Q: How does a nanobody grip a site where aromatic and aliphatic side chains lie among charged ones? It has to cover the greasy patches without stranding a charge. The target here is carbon monoxide dehydrogenase from Bacillales.

Target sequence: MLKKITFSLCIFLIYQTMEHASAQTKPPTFEEKFDEAGYQSVEAAVKEFEQHYSKVKLPTVLPPFSITHKFGRFYKDHQYGMNDLLNILYVHNEMKQHIFKMDIRPIQPKVSFSGKAYTLQDGSQGIYFEHLLFNFFVFEESNLQYLLGIYKDSTNQETPNLFVQIANSIKSNEVATSIYFPSSIQ

Starting nanobody: DVQLVESGGGLVQPGGSLRLSCAASGFTPLVYVEGWFRQAPGKEREFIGAINILLESTYYAVSEKGRFTISRDNSKNTLYLQMNSLRPEDTAVYYCAAAMTSGLGIRRPSDFNYWGQGTLVTVSS

Co-folded model of the target and the binder:
């Protein structure tokens, strides 16, 4: 075993990796981070998703915290065709706990969650649960599953009642509507 | 920003074992999926496996059945890759990666938004 040669190769590869990272002298802006991650406007992501699935309904009731940016991404699973997902993020560029997110997917294949059931205005049920850094609420509308997430402690006392109000505002909305928030930084 | 730092690479003899670690920091509340890839010289990055943090479920490339295990310590925000029965063809730079989308079964390099710098694993007698 040529440990000395292998060790030198490891140092060389690590050095090459560090040099490549050092060539990035400008960190990306907040917006550039999401763009590099494949995010786009909510409207554009929704339109892509709706080319394949039912119309998306957006909430008109939001968590009571400030938001500076809205992003959307449609993940199309070309390999298996079963893992399609529309991901929508409402975030703040400085207040890290101001996160509201929605994962919207077709109801097939079924993804089930365990939690406490709450009855929505139309008589259907949503499921509330907590997981790691988020409170979640999941429900179905128009052959889509909506998974709502609110960062824990971002509104001080997140409750199922807030989620029920948000979900009801989604179910009562006939057409996908982007809630306009002027960008404060571009 | 999400920063990922791999550690635990090195030289190991065939048949040996190695555990890689990936510590995550930054905007980690937006991360839903964490995974492992490897890249041998002159080849494309190859998916090994991932964990969906929300579902706490792991999934693997078909070719990696039974030798590699992914786990996560949520209190340390650290992802692990346990590699057993290592072979010379496992020699590669190993990368951890993270994704902000919660897509089920994401596995293409383009699905992952953040990458570590890599750690070299050499399997040689």

A: Ranking variants suggests which chemistry suits each patch. All structures and outcomes here are computed rather than measured, with each effect drawn from a comparison of predicted interfaces. Every design is built on, and compared with, the best so far, called the incumbent. Changes are always in the binder, and numbering runs sequentially along each chain, without an antibody scheme.

Q: What happens with P29L in CDR1, plus M100F and D111V in CDR3?

A: The predicted effect is negative. In the incumbent, P29 rests against the target's L133 and Y151, M100 against its F34 and Y39, and D111 hydrogen-bonds to its Y75. The variant cannot be placed reliably, so its contacts are unknown and no single change takes the blame.

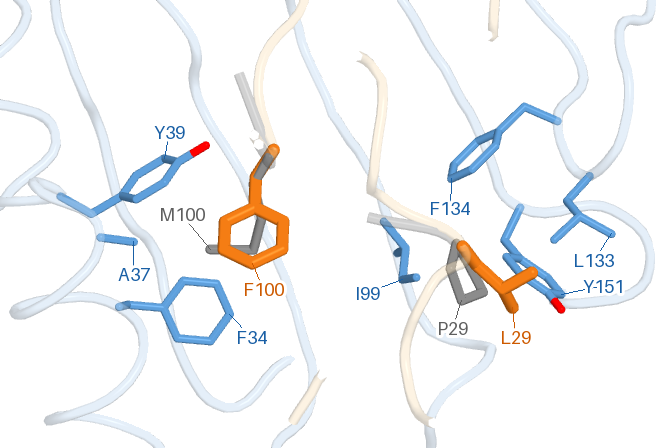
P29L and M100F are overlaid on the earlier pose near target F34, Y39, L133 and Y151, with old side chains gray, new ones orange and target residues blue. These views use one predicted model apiece and draw its polar contacts as dashes; a bond that most other predictions lack is treated as absent in the text.

Q: What about R107T in CDR3?

A: Predicted binding is essentially unchanged, so the incumbent stays. Arginine only grazes target Q79 and Y80, whereas threonine hydrogen-bonds to Q79, and binder P29 adds a backbone hydrogen bond to target K101. These extra bonds bring no evident advantage.

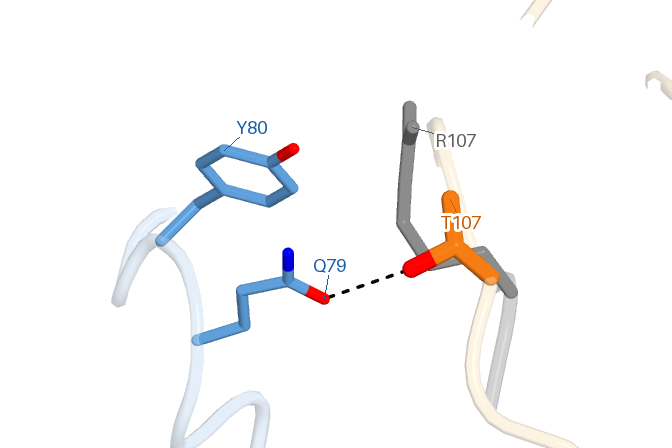
R107T is shown beside target Q79 and Y80.

Q: And L30I, E56R and R107E, one in each CDR?

A: That design ranks lower and has no dependable pose. The original L30 nestles against target F34 and I99, and E56 lies against target H131. Altered branching or either charge reversal could be responsible.

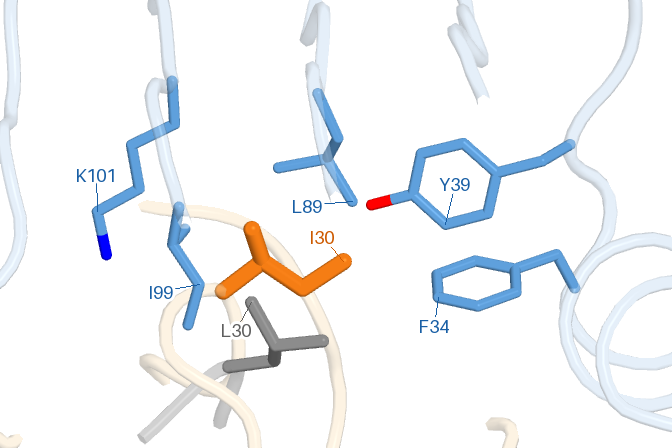
L30I is overlaid on the earlier pose among target F34, L89 and I99.

Q: How do I106V and D111K fare together in CDR3?

A: Predicted binding is reduced. Both original residues touch target Y75, and lysine cannot accept a hydrogen bond as aspartate does. That is a plausible cause, though the new arrangement is uncertain.

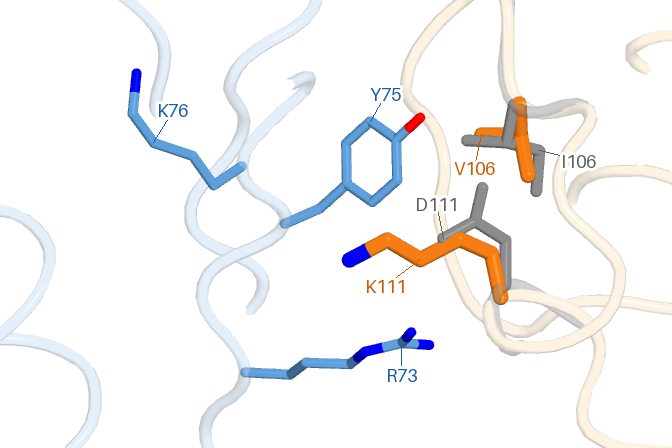
D111K and I106V are overlaid on the earlier pose near target R73, Y75 and K76.

Q: What does D111I do alone?

A: It is computed to be unfavorable. Isoleucine might still lean on the ring of target Y75, but its side chain cannot hydrogen-bond. With no trustworthy pose, the value of that polar contact remains an inference.

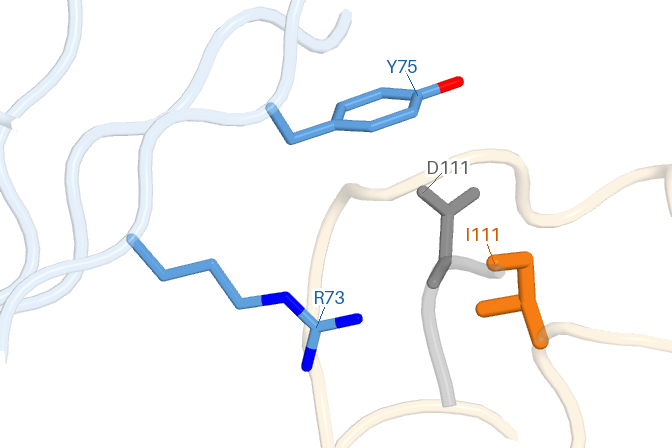
D111I is shown with target R73 and Y75.

Q: Suppose CDR3 takes S102K and R107F?

A: The result is a predicted loss. Binder S102 hydrogen-bonds to target D103, and lysine might seem a natural partner for that acid. However, the variant finds no convincing placement, and the lysine's effect cannot be separated from the phenylalanine's.

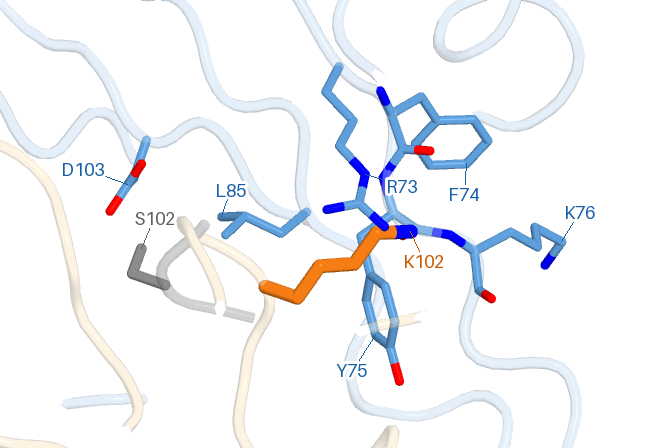
S102K is overlaid on the earlier pose near target R73, L85 and D103.

Q: What about M100K?

A: It ranks far lower. Methionine lies against the target's aromatic F34 and Y39. Lysine is similarly long and flexible, but burying its charge there would probably be costly. The modelled pose is too uncertain to confirm this.

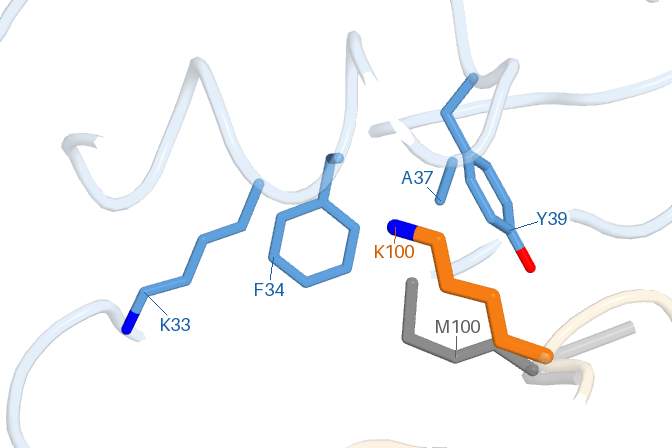
M100K is overlaid on the earlier pose beside target K33, F34 and Y39.

Q: What follows from Y32D in CDR1, I53L in CDR2 and G105Y in CDR3?

A: Predicted binding is improved, and this becomes the incumbent. Where Y32 hydrogen-bonds to target K101, D32 forms a salt bridge, though close to the like charge of target D103. L53 keeps the backbone hydrogen bond to target H131. Y105 lies against target N83 and makes a backbone hydrogen bond to it, where glycine hardly makes contact.

Elsewhere, binder T101 meets target N87, while L54 loses its contacts with target H131 and S102 its bond to target D103. The salt bridge and the N83 contacts may outweigh those losses, but no change is isolated.

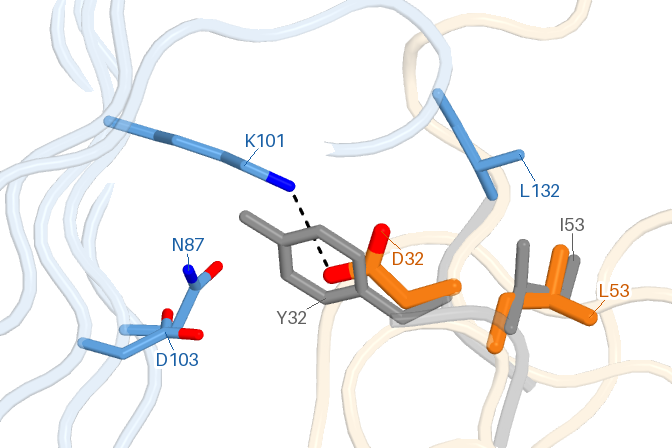
Y32D and I53L are shown with target N87, K101, D103 and L132.

Q: On that background, what does R107N do?

A: The predicted effect is about neutral, and arginine stays. Its hydrogen bond to target Y80, present in this incumbent, gives way to a glancing contact. Binder L104 gains packing against target R105 while binder Y105 loses packing against target N83, so the shifts may offset each other.

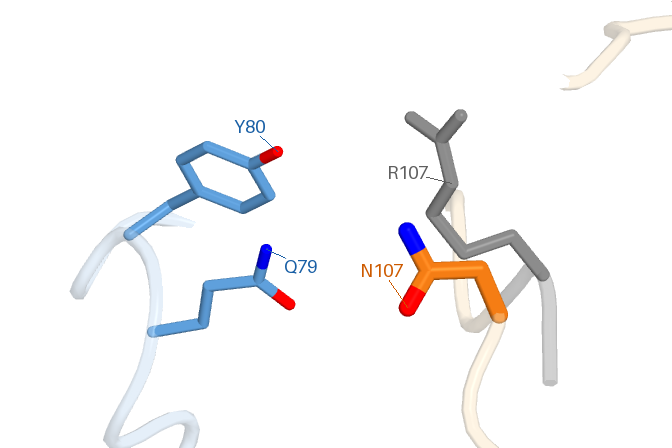
R107N is shown next to target Q79 and Y80.

Q: And L54W in CDR2?

A: This change is computed to be unfavorable. Leucine fits among the target's F113, F129, F136 and L147, while tryptophan keeps only the latter two. The hydrophobic cluster seems to reward fit over bulk.

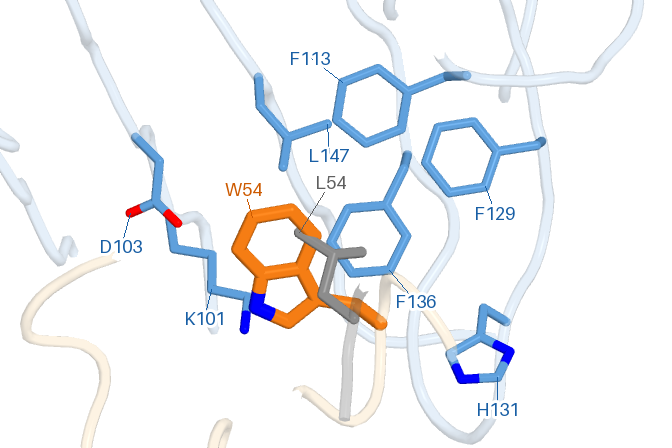
L54W is shown among target F113, F129, F136 and L147.

Q: How does G103I in CDR3 compare?

A: It ranks lower. Glycine only skims target Y75, N83 and L85, and isoleucine settles against L85, so the contacts do not explain the result. The loop may need glycine's backbone freedom.

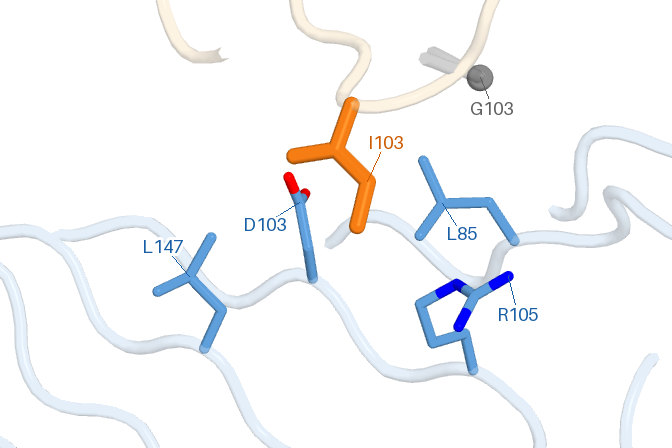
G103I is shown near target L85, D103 and R105, with the old binder overlaid on the new pose.

Q: What about L53E with R107V and R108N?

A: The predicted loss is large, and no reliable pose emerges. In the incumbent, L53 bonds through the backbone to target H131, R107 bonds to target Y80, and R108 brushes target H78. A new acid near the target's L132 could hurt, as could removing two positive charges.

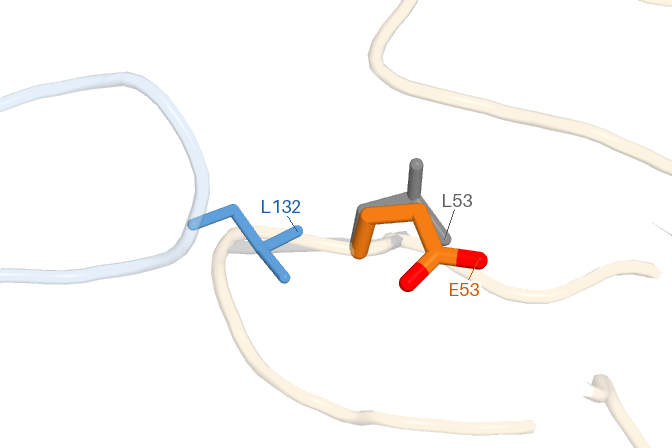
L53E is shown beside target L132.

Q: What does I106V do by itself?

A: It gives a predicted gain and is carried forward. Valine sits against target Y75 just as isoleucine does, so the contacts offer no clear reason. The result hints that D111K was the liability in the earlier pairing, although the background differs.

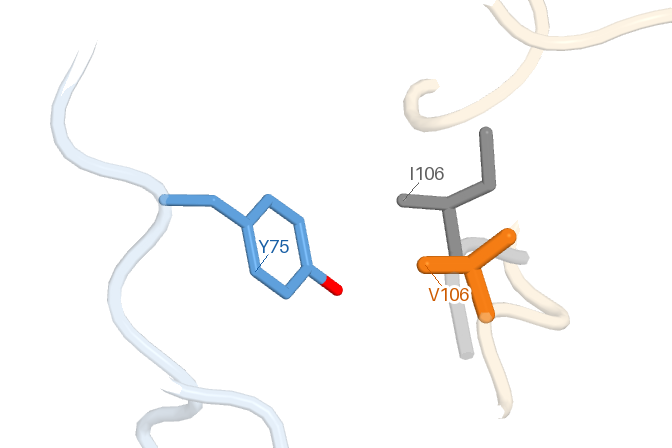
I106V is shown against target Y75.

Q: And T101K in CDR3?

A: Predicted binding is reduced. Threonine here makes a backbone hydrogen bond to target R73 and touches target N87. Lysine loses both and merely grazes R73, perhaps because it is too long or the positive charges repel.

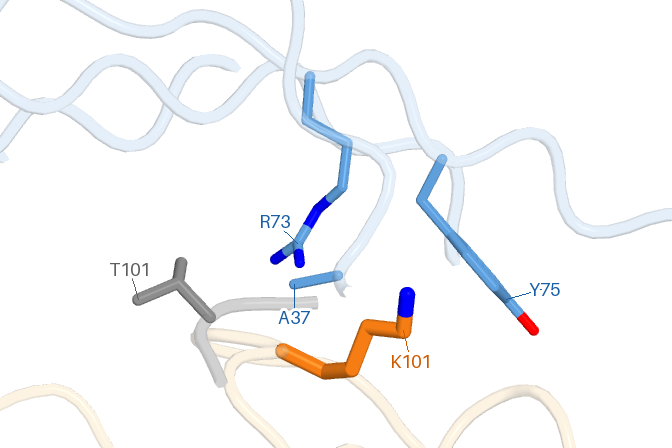
T101K is shown near target A37, R73 and Y75, with the old binder overlaid on the new pose.

Q: How do S102I and L104Y fare in the same loop?

A: Their predicted effect is positive, and both join the incumbent. Serine scarcely reaches target L85, whereas isoleucine lies along target R73. Tyrosine retains leucine's backbone bond to target N83 and contact with target R105, and adds the target's L85 and V111. Binder L54 also regains target L147. Broader packing probably helps, though the credit cannot be divided.

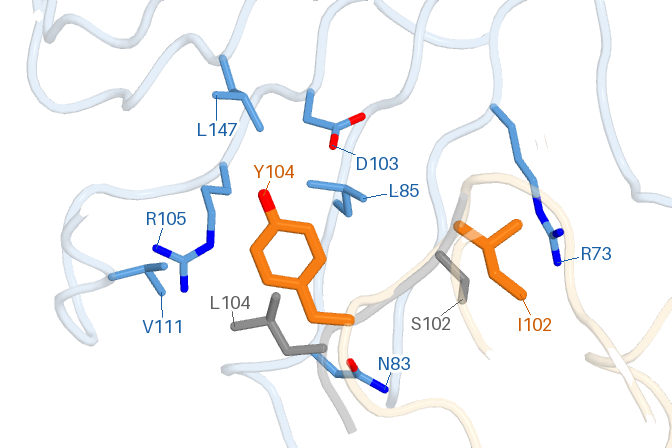
L104Y and S102I are shown with target R73, N83, L85, R105 and V111.

Q: What happens with L55I in CDR2 and R107G?

A: That design ranks far lower. Position 55 still touches target F113. In this incumbent, however, R107 forms a salt bridge with target D77, hydrogen-bonds to its Q79 and rests on its Y80. Glycine loses all of this, and binder D111 lets go of target Y75, although binder Y105 regains packing on target N83. A loosened CDR3 is a likely cause, but L55I may contribute.

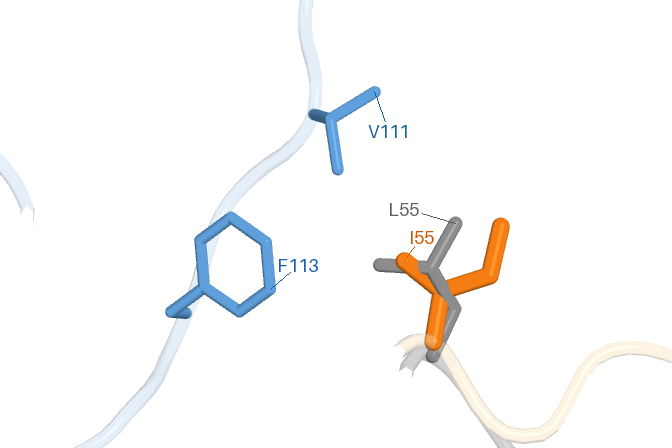
L55I is shown beside target V111 and F113.

Q: And E56L, Y105S and D111V together?

A: Predicted binding is sharply reduced, with no credible pose. The original residues meet target H131, N83 and Y75, respectively. Losing the aspartate's hydrogen bond fits the earlier results, but the other changes may share the cost.

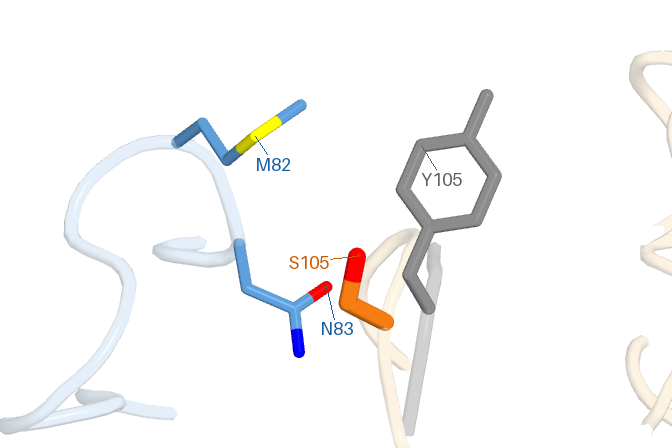
Y105S is overlaid on the earlier pose near target M82 and N83.

Q: Which design ranks highest overall?

A: The one carrying Y32D, I53L, S102I, L104Y, G105Y and I106V. It ranks far above the start, and its interface is predicted with confidence.

Its sequence: DVQLVESGGGLVQPGGSLRLSCAASGFTPLVDVEGWFRQAPGKEREFIGAINLLLESTYYAVSEKGRFTISRDNSKNTLYLQMNSLRPEDTAVYYCAAAMTIGYYVRRPSDFNYWGQGTLVTVSS

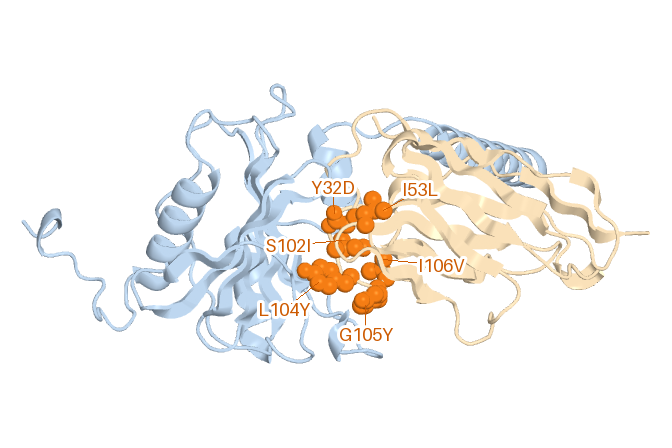
The whole final complex is shown with the target pale blue, the binder pale orange and side chains that differ from the start as orange spheres.

Q: So what does this target want from a binder?

A: The predictions favor well-fitted nonpolar side chains on its hydrophobic patches: binder L54 in the target's phenylalanine cluster, M100 on target F34, and P29 and L30 around target I99. In CDR3 they favor glycine at 103, threonine at 101, valine at 106, and the pair I102 and Y104, with backbone bonds from 104 and 105 to target N83.

The favored charges have partners: binder D32 with target K101, D111 with target Y75, and R107 and R108 with target D77. Support for D32 comes only from a combined change, and position 107 tolerates threonine or asparagine in earlier backgrounds where it does less.

The predictions argue against lysine at binder positions 100 or 101, tryptophan at 54, isoleucine at 103, and replacing D111. An added contact alone does not ensure a higher rank.